Client: A tyrosine sits on a strand of my target, the CPS-53 (KpLE1) prophage protein, near a run of acidic residues and the face of a helix. What does a minibinder need there?

Target sequence: MASERSTDVQAFIGELDGGVFETKIGAVLSEVASGVMNTKTKGKVSLNLEIEPFDENRVKIKHKLSYVRPTNRGKISEEDTTETPMYVNRGGRLTILQEDQGQLLTLAGEPDGKLRAAGR

Starting binder, 63 residues with two helices: SERERRRLRALRRLRKERARLGREYYQEQAAAGTGKSPLEIFQEFQRLMAGYFRRQVAAILAQ

A model of the two together, with the target as the first chain:
């Protein structure tokens, strides 16, 4: 209970695609905002996250960025998707590097079960 | 351990460097008027810099 902190959103977003996803968002927001001001027509920026299993202690974050930028002739749309594996820690907290729970079990006793009481 | 903490700090610095270089590359390409879209510019950045960042990560993990 007390060890269950939710995901740090700022860190989570910043770690996607090694920092590039966050930078793309910034550039796209500015491009769309400029298009909106130039045309007085709405635009759109969308972020989509899909979370899939990856292995025993990780998920894969599929992160899509898409936008609609208004132009004098209509609109321009573009999207791309990239992926980032993330560790799932206690309480579902997502991090790019695993928090120390696994090392504590290894140091304190064998993971193979002789001193492991949980689940048995 | 202190070694693991040094690696984590180095990886964090590398992430910030990658973000900064990506922003700078985007700004240069946008100012040059090449006609490339924002996502094309970032795809190009990642292609040009993939080897460099891969080597930096490997060097940090080998310490």
């Amino acid at each position: 209970m007390a060890s269950e902190r939710s995901t740090d959103v700022q860190a989570f977003i910043g770690e996607l695609d090694g920092g590039v996803f966050e930078t793309k968002i910034g550039a796209v927001l500015s491009e769309v905002a400029s298009g909106v001001m130039n045309t007085k027509t709405k635009g759109k920026v969308s972020l989509n996250l899909e979370i899939e299993p990856f292995d025993e202690n990780r998920v894969k974050i599929k992160h899509k960025l898409s936008y609609v930028r208004p132009t004098n002739r209509g609109k321009i749309s573009e999207e791309d998707t990239t992926e980032t594996p993330m560790y799932v820690n206690r309480g579902g907290r997502l991090t790019i590097l695993q928090e120390d729970q696994g090392q504590l079990l290894t140091l304190a006793g064998e993971p193979d079960g002789k001193l492991r009481a949980a689940g048995r | 351990s202190e070694r693991e903490r040094r690696r984590l700090r180095a990886l964090r610095r590398l992430r910030k460097e990658r973000a900064r270089l990506g922003r700078e590359y985007y700004q240069e390409q946008a100012a040059a008027g090449t006609g490339k879209s924002p996502l094309e510019i970032f795809q190009e950045f990642q292609r040009l810099m993939a080897g460099y960042f891969r080597r930096q990560v490997a060097a940090i993990l080998a310490q």

Consultant: We can compare mutants, each made from the running best. Every structure and every verdict on binding here comes from prediction rather than measurement.

Client: What happens with F42L, in the binder's second helix?

Consultant: It outperforms the start in silico and becomes the running best. Phenylalanine lies against target Thr23, Lys24 and Ala27. Leucine gives up Ala27, which binder Pro38 now reaches along with target Val28. The backbone of binder Ala19 gains a hydrogen bond to target Thr23, though binder Arg18 loses its salt bridge to target Asp17. The smaller side chain may let its neighbors settle closer.

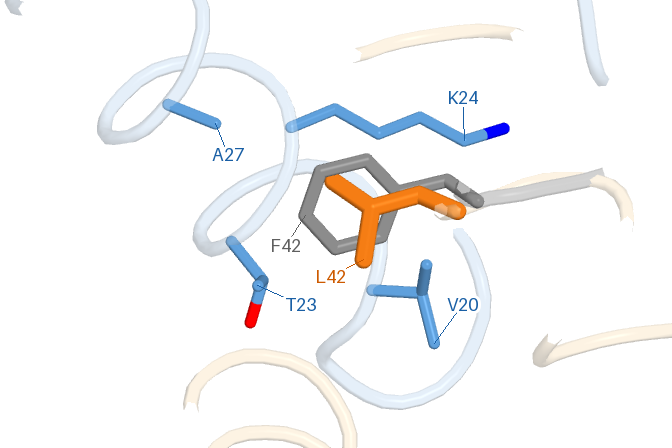
F42L, with the old side chain gray, the new one orange, and target Val20, Thr23, Lys24 and Ala27 blue. Each close-up shows one of several predicted models, with close polar atoms joined by dashes; the text counts only contacts that most of the models share.

Client: And E4A, early in the first helix?

Consultant: The computed result is about the same, so Glu4 stays. The glutamate only grazes target Leu104, and alanine has no lasting contact, so there seems little to lose.

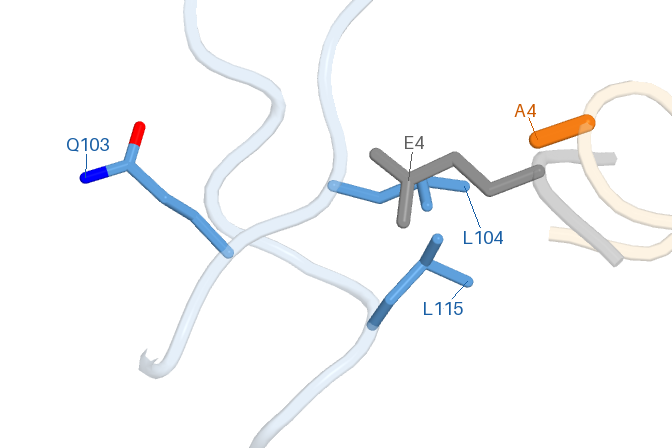
E4A with target Gln103, Leu104 and Leu115.

Client: What about L8R, a turn further along?

Consultant: This mutant runs about level in silico and is not kept. Leucine rests on target Leu97, while arginine just brushes Leu97, Gln98 and Glu99. Binder Arg18 gains a hydrogen bond to the backbone of target Asp17, perhaps offsetting the lost packing.

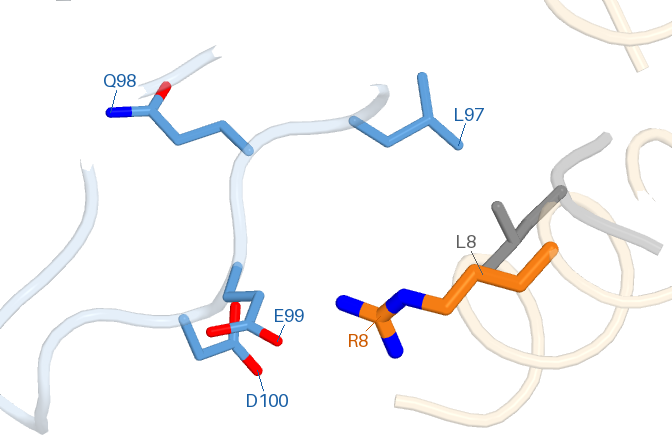
L8R beside target Leu97, Gln98, Glu99 and Asp100.

Client: How does S37G fare, in the loop between the helices?

Consultant: It is computed to be strongly favorable and joins F42L in the running best. Serine hydrogen-bonds to target Glu78, whereas glycine only skims Tyr67 and Glu78. However, the backbone of binder Leu39 now bonds to Glu78, and binder Gln43 meets target Asp80. Glycine's flexibility probably helps seat the start of the second helix against the strand.

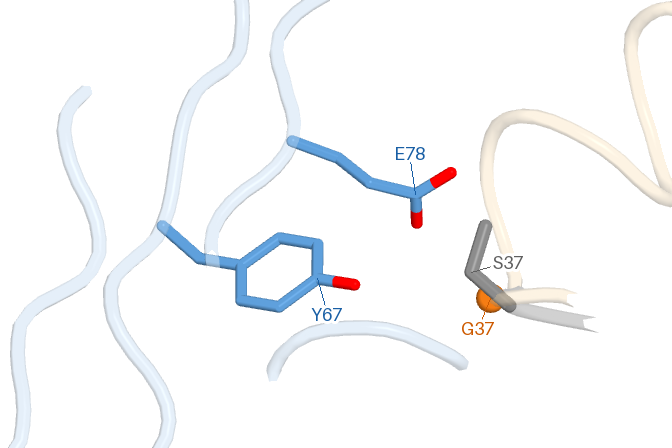
S37G near target Tyr67 and Glu78.

Client: What does L39N do, near the start of that helix?

Consultant: It underperforms badly in silico. Leucine nestles among target Lys24, Val28, Leu65, Tyr67 and Glu78 through Asp80. Asparagine keeps the backbone bond to Glu78 and adds a hydrogen bond to the backbone of Leu65, but its packing shrinks to Glu78 and Asp80. The added bond apparently cannot replace a well-fitted nonpolar side chain.

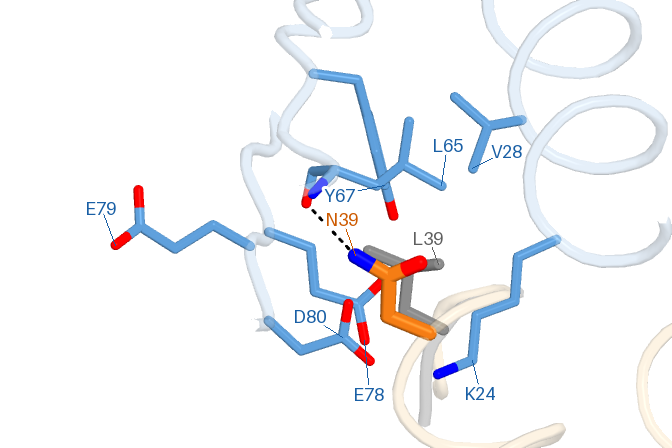
L39N among target Lys24, Val28, Leu65, Tyr67 and Glu78 through Asp80.

Client: And Y26N, in the first helix?

Consultant: That edit is computed to be highly unfavorable. Tyrosine lies across target Ala27 and Glu31 and hydrogen-bonds to the glutamate. Asparagine hardly reaches Ala27, and binder Pro38 comes away from target Ala27 and Val28. It seems too short to do the ring's job.

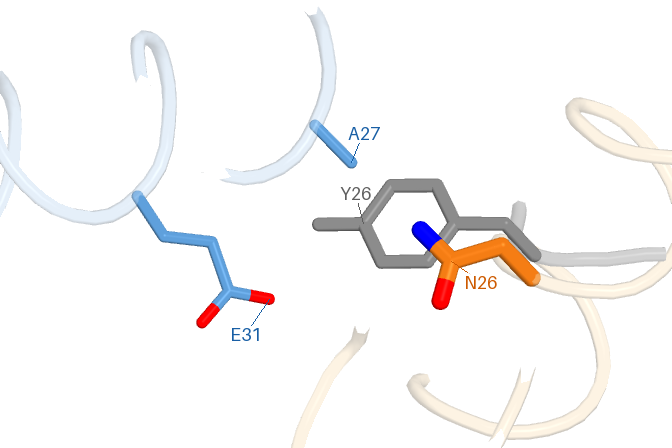
Y26N facing target Ala27 and Glu31.

Client: What about L39Y?

Consultant: In silico it underperforms the running best by a wide margin. Tyrosine touches the same target residues as leucine and bonds to the backbone of Leu65, but the backbone bond to Glu78 goes and the pose shifts. Binder Leu11, Arg15 and Pro38 lose target Leu97, Gly19 and Ala27, respectively. The pocket probably cannot take the ring without displacing the binder.

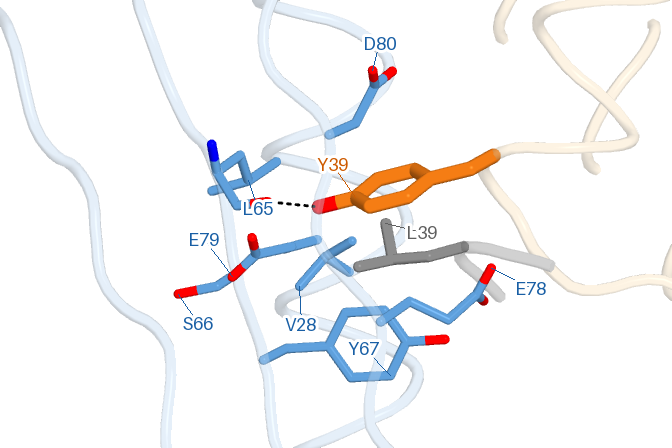
L39Y among target Val28, Leu65 through Tyr67, and Glu78 through Asp80.

Client: How about R23P, in the first helix?

Consultant: The edit is computed to be very unfavorable. Both side chains contact target Thr23, but binder Ala19 loses its bond to that threonine and binder Arg15 leaves target Gly19, even as binder Phe45 gains target Val20. Proline lacks a backbone amide hydrogen and likely distorts the helix.

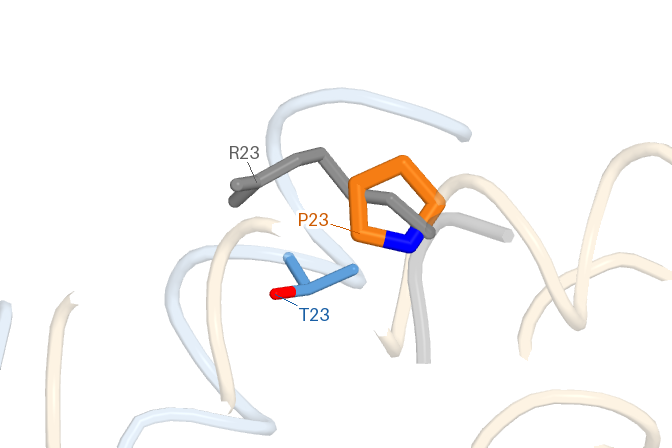
R23P beside target Thr23.

Client: And F45L, in the second helix?

Consultant: It underperforms in silico, though less severely. Phenylalanine only grazes target Val20, and leucine has no stable contact. Binder Leu61 gains target Leu97, but binder Ala19 and Arg23 lose their hold on target Thr23, and binder Gln46 its hydrogen bond to target Lys24. The ring may support the interface indirectly.

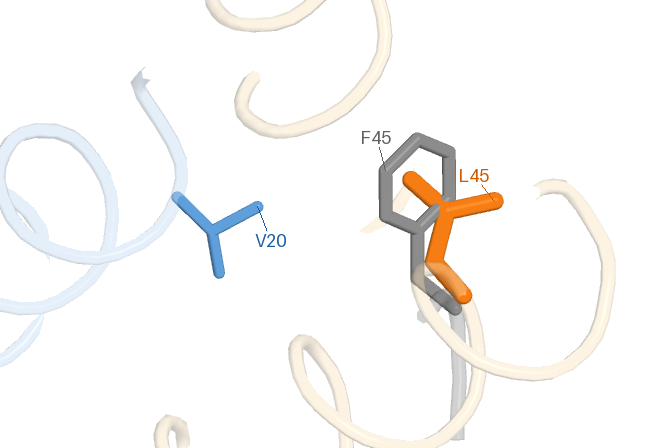
F45L near target Val20.

Client: What comes of L39K?

Consultant: This mutant underperforms heavily in silico. Leucine fills the pocket by target Val28, Leu65 and Tyr67, but with lysine the binder cannot be placed reliably, so its contacts are unknown. Burying a charge there plausibly costs more than the nearby acids repay.

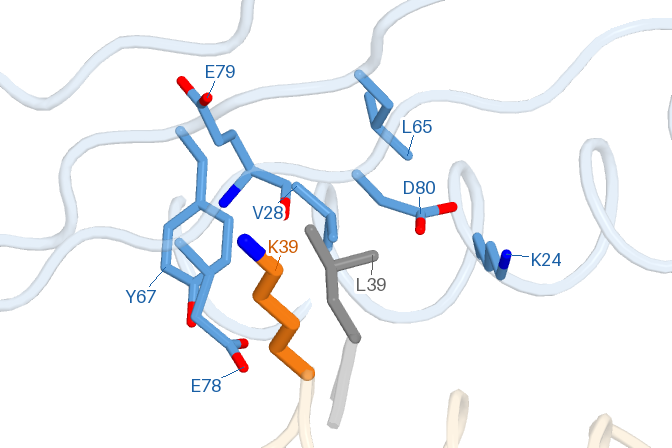
L39K laid onto the earlier design's pose, with target Lys24, Val28, Leu65, Tyr67 and Glu78 through Asp80.

Client: And G22T, within the first helix?

Consultant: It is computed to be sharply unfavorable. Glycine scarcely meets target Thr23, while threonine presses against it. Binder Ala19 loses its bond to Thr23, and binder Leu11 and Arg15 lose target Leu97 and Gly19. The added bulk may wedge the helices apart.

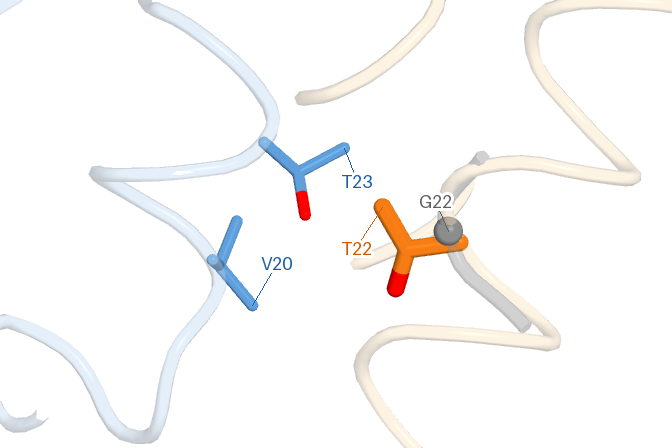
G22T with target Val20 and Thr23.

Client: What does Y26G give?

Consultant: It greatly underperforms in silico. Glycine retains none of tyrosine's contacts with target Ala27 and Glu31. Binder Pro38 also loses Ala27, and binder Ala19 its bond to target Thr23, although binder Arg18 gains one to target Asp17. As with asparagine, the missing reach of the ring is the likely cause.

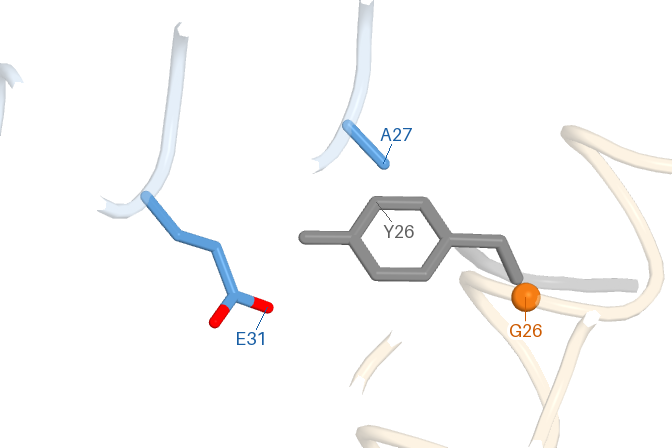
Y26G facing target Ala27 and Glu31.

Client: How does R15H do, midway along the first helix?

Consultant: It is computed to be favorable, so the running best now carries F42L, S37G and R15H. Arginine spreads over target Gly14, Glu15 and Gly19, while histidine sits on Gly18. Binder Arg12 gains a salt bridge to target Glu15, binder Leu11 reaches target Ile96, and the backbone of binder Ser1 bonds to target Asp100, though binder Gln43 leaves target Asp80. A compact ring may suit this glycine-rich surface.

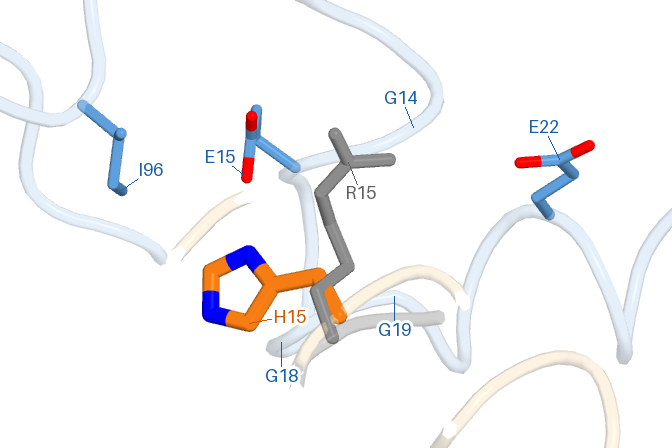
R15H with target Gly14, Glu15, Gly18, Gly19, Glu22 and Ile96.

Client: And Q46F, in the second helix?

Consultant: The mutant underperforms by a long way in silico. Glutamine hydrogen-bonds to target Asp17 and Lys24 while touching Val20. Phenylalanine contacts Val20 and Thr23 but cannot make those bonds, and the pose shifts, costing the binder links to target Ile96 and Asp100. This spot appears to want an amide, which both donates and accepts hydrogen bonds.

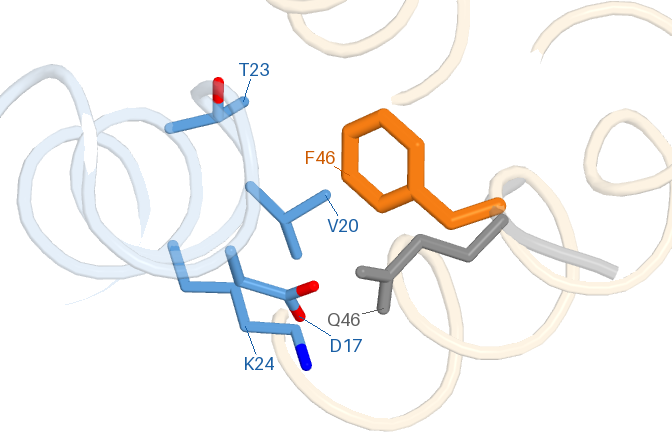
Q46F among target Asp17, Val20, Thr23 and Lys24.

Client: What about A19L, in the first helix?

Consultant: That is computed to be strongly unfavorable. Alanine's backbone bond to target Thr23 gives way to leucine leaning on Gly19. Some contacts form elsewhere, but binder Ser1, Leu8 and Leu11 lose target Asp100, Leu97 and Ile96. As at binder position 22, there is probably little spare room.

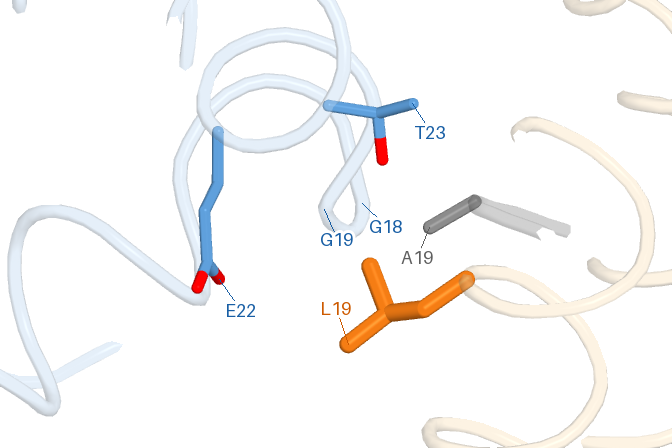
A19L beside target Gly18, Gly19, Glu22 and Thr23.

Client: And E4N?

Consultant: It makes little difference in silico and is not carried forward. In this running best, binder Glu4 lies near the like charge of target Asp100. Asparagine removes that pairing and brushes target Leu97 and Gln98, while binder Leu11 loses target Ile96. Together with E4A, this suggests a tolerant position.

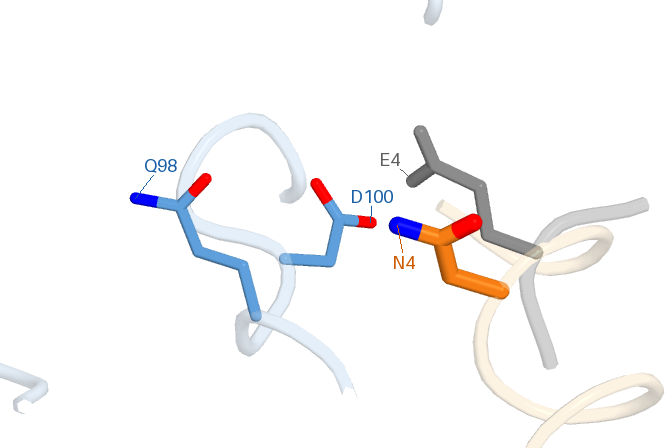
E4N near target Gln98 and Asp100.

Client: What happens with F53Y, further along the second helix?

Consultant: It outperforms the running best in silico and is kept. Phenylalanine has no lasting target contact, and tyrosine only skims target Gly18, so direct contact explains little. The benefit may lie elsewhere: binder Arg18 now hydrogen-bonds to the backbones of target Asp17 and Gly18, and binder Leu61 meets target Leu97.

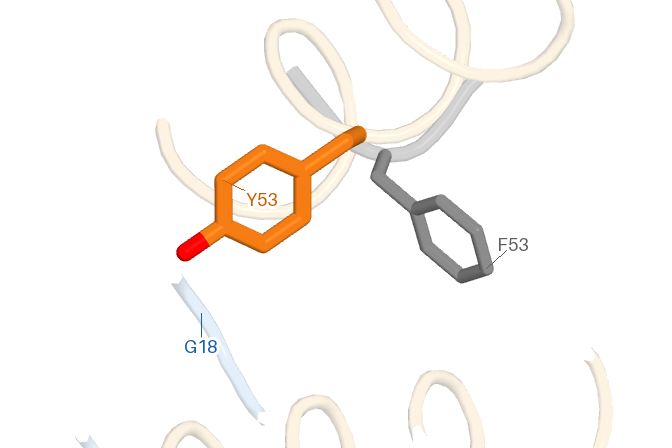
F53Y near target Gly18.

Client: And E2Q, at the start of the first helix?

Consultant: It is computed to be roughly neutral, so Glu2 stays. Neither side chain holds a contact with the target, which fits the result.

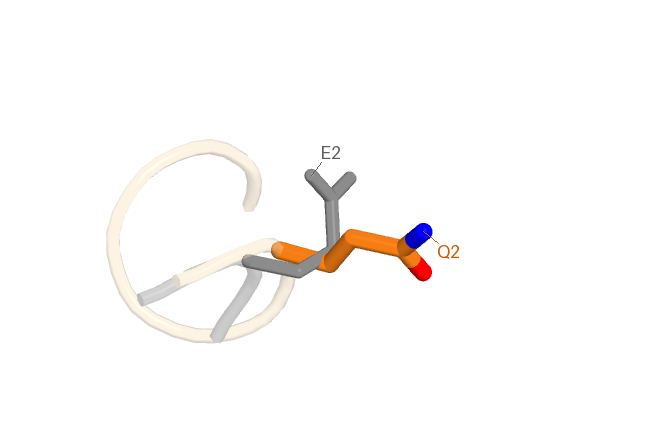
E2Q, with no target residue close enough to be drawn.

Client: Which design comes out best overall?

Consultant: The one carrying F42L, S37G, R15H and F53Y. It far outperforms the start in silico, and its interface is predicted with confidence.

Its sequence is: SERERRRLRALRRLHKERARLGREYYQEQAAAGTGKGPLEILQEFQRLMAGYYRRQVAAILAQ

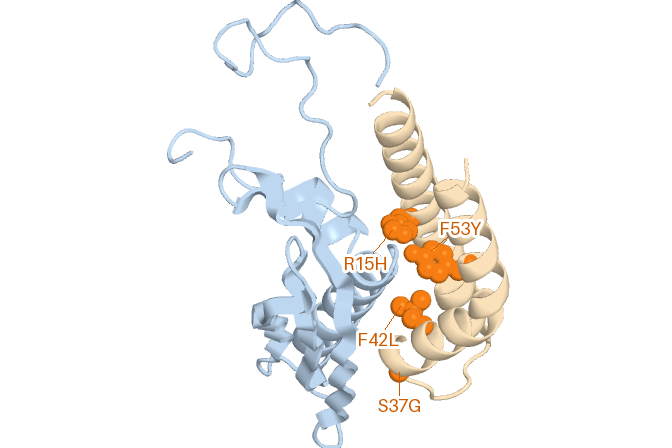
The final complex, with the target pale blue, the binder pale orange, and side chains that differ from the start as orange spheres.

Client: So what does this target want from a binder?

Consultant: The predictions favor three main anchors on the binder. Leu39 supplies a medium-sized nonpolar side chain for the pocket by target Val28 and Tyr67. Tyr26 lays its ring over target Ala27 and bonds to Glu31. Gln46 bridges target Asp17 and Lys24 with its amide.

Around these, they favor residues that seem to allow a close approach: Gly37 in the binder's loop, Leu42 in place of a ring, and small Ala19 and Gly22 opposite target Thr23. Binder His15 and Tyr53 are preferred near target Gly18, where binder Arg18 bonds to the backbone. Binder Leu8, Leu11 and Leu61 cover target Leu97, although position 8 tolerates arginine, and positions 2 and 4 are indifferent to the edits tried.

The predictions argue against a polar, charged or oversized residue at binder position 39, a short one at 26, a nonpolar ring at 46, added bulk at 19 or 22, proline at 23, and trimming Phe45 to leucine. A new local contact is a poor trade when it unsettles the rest of the modelled interface.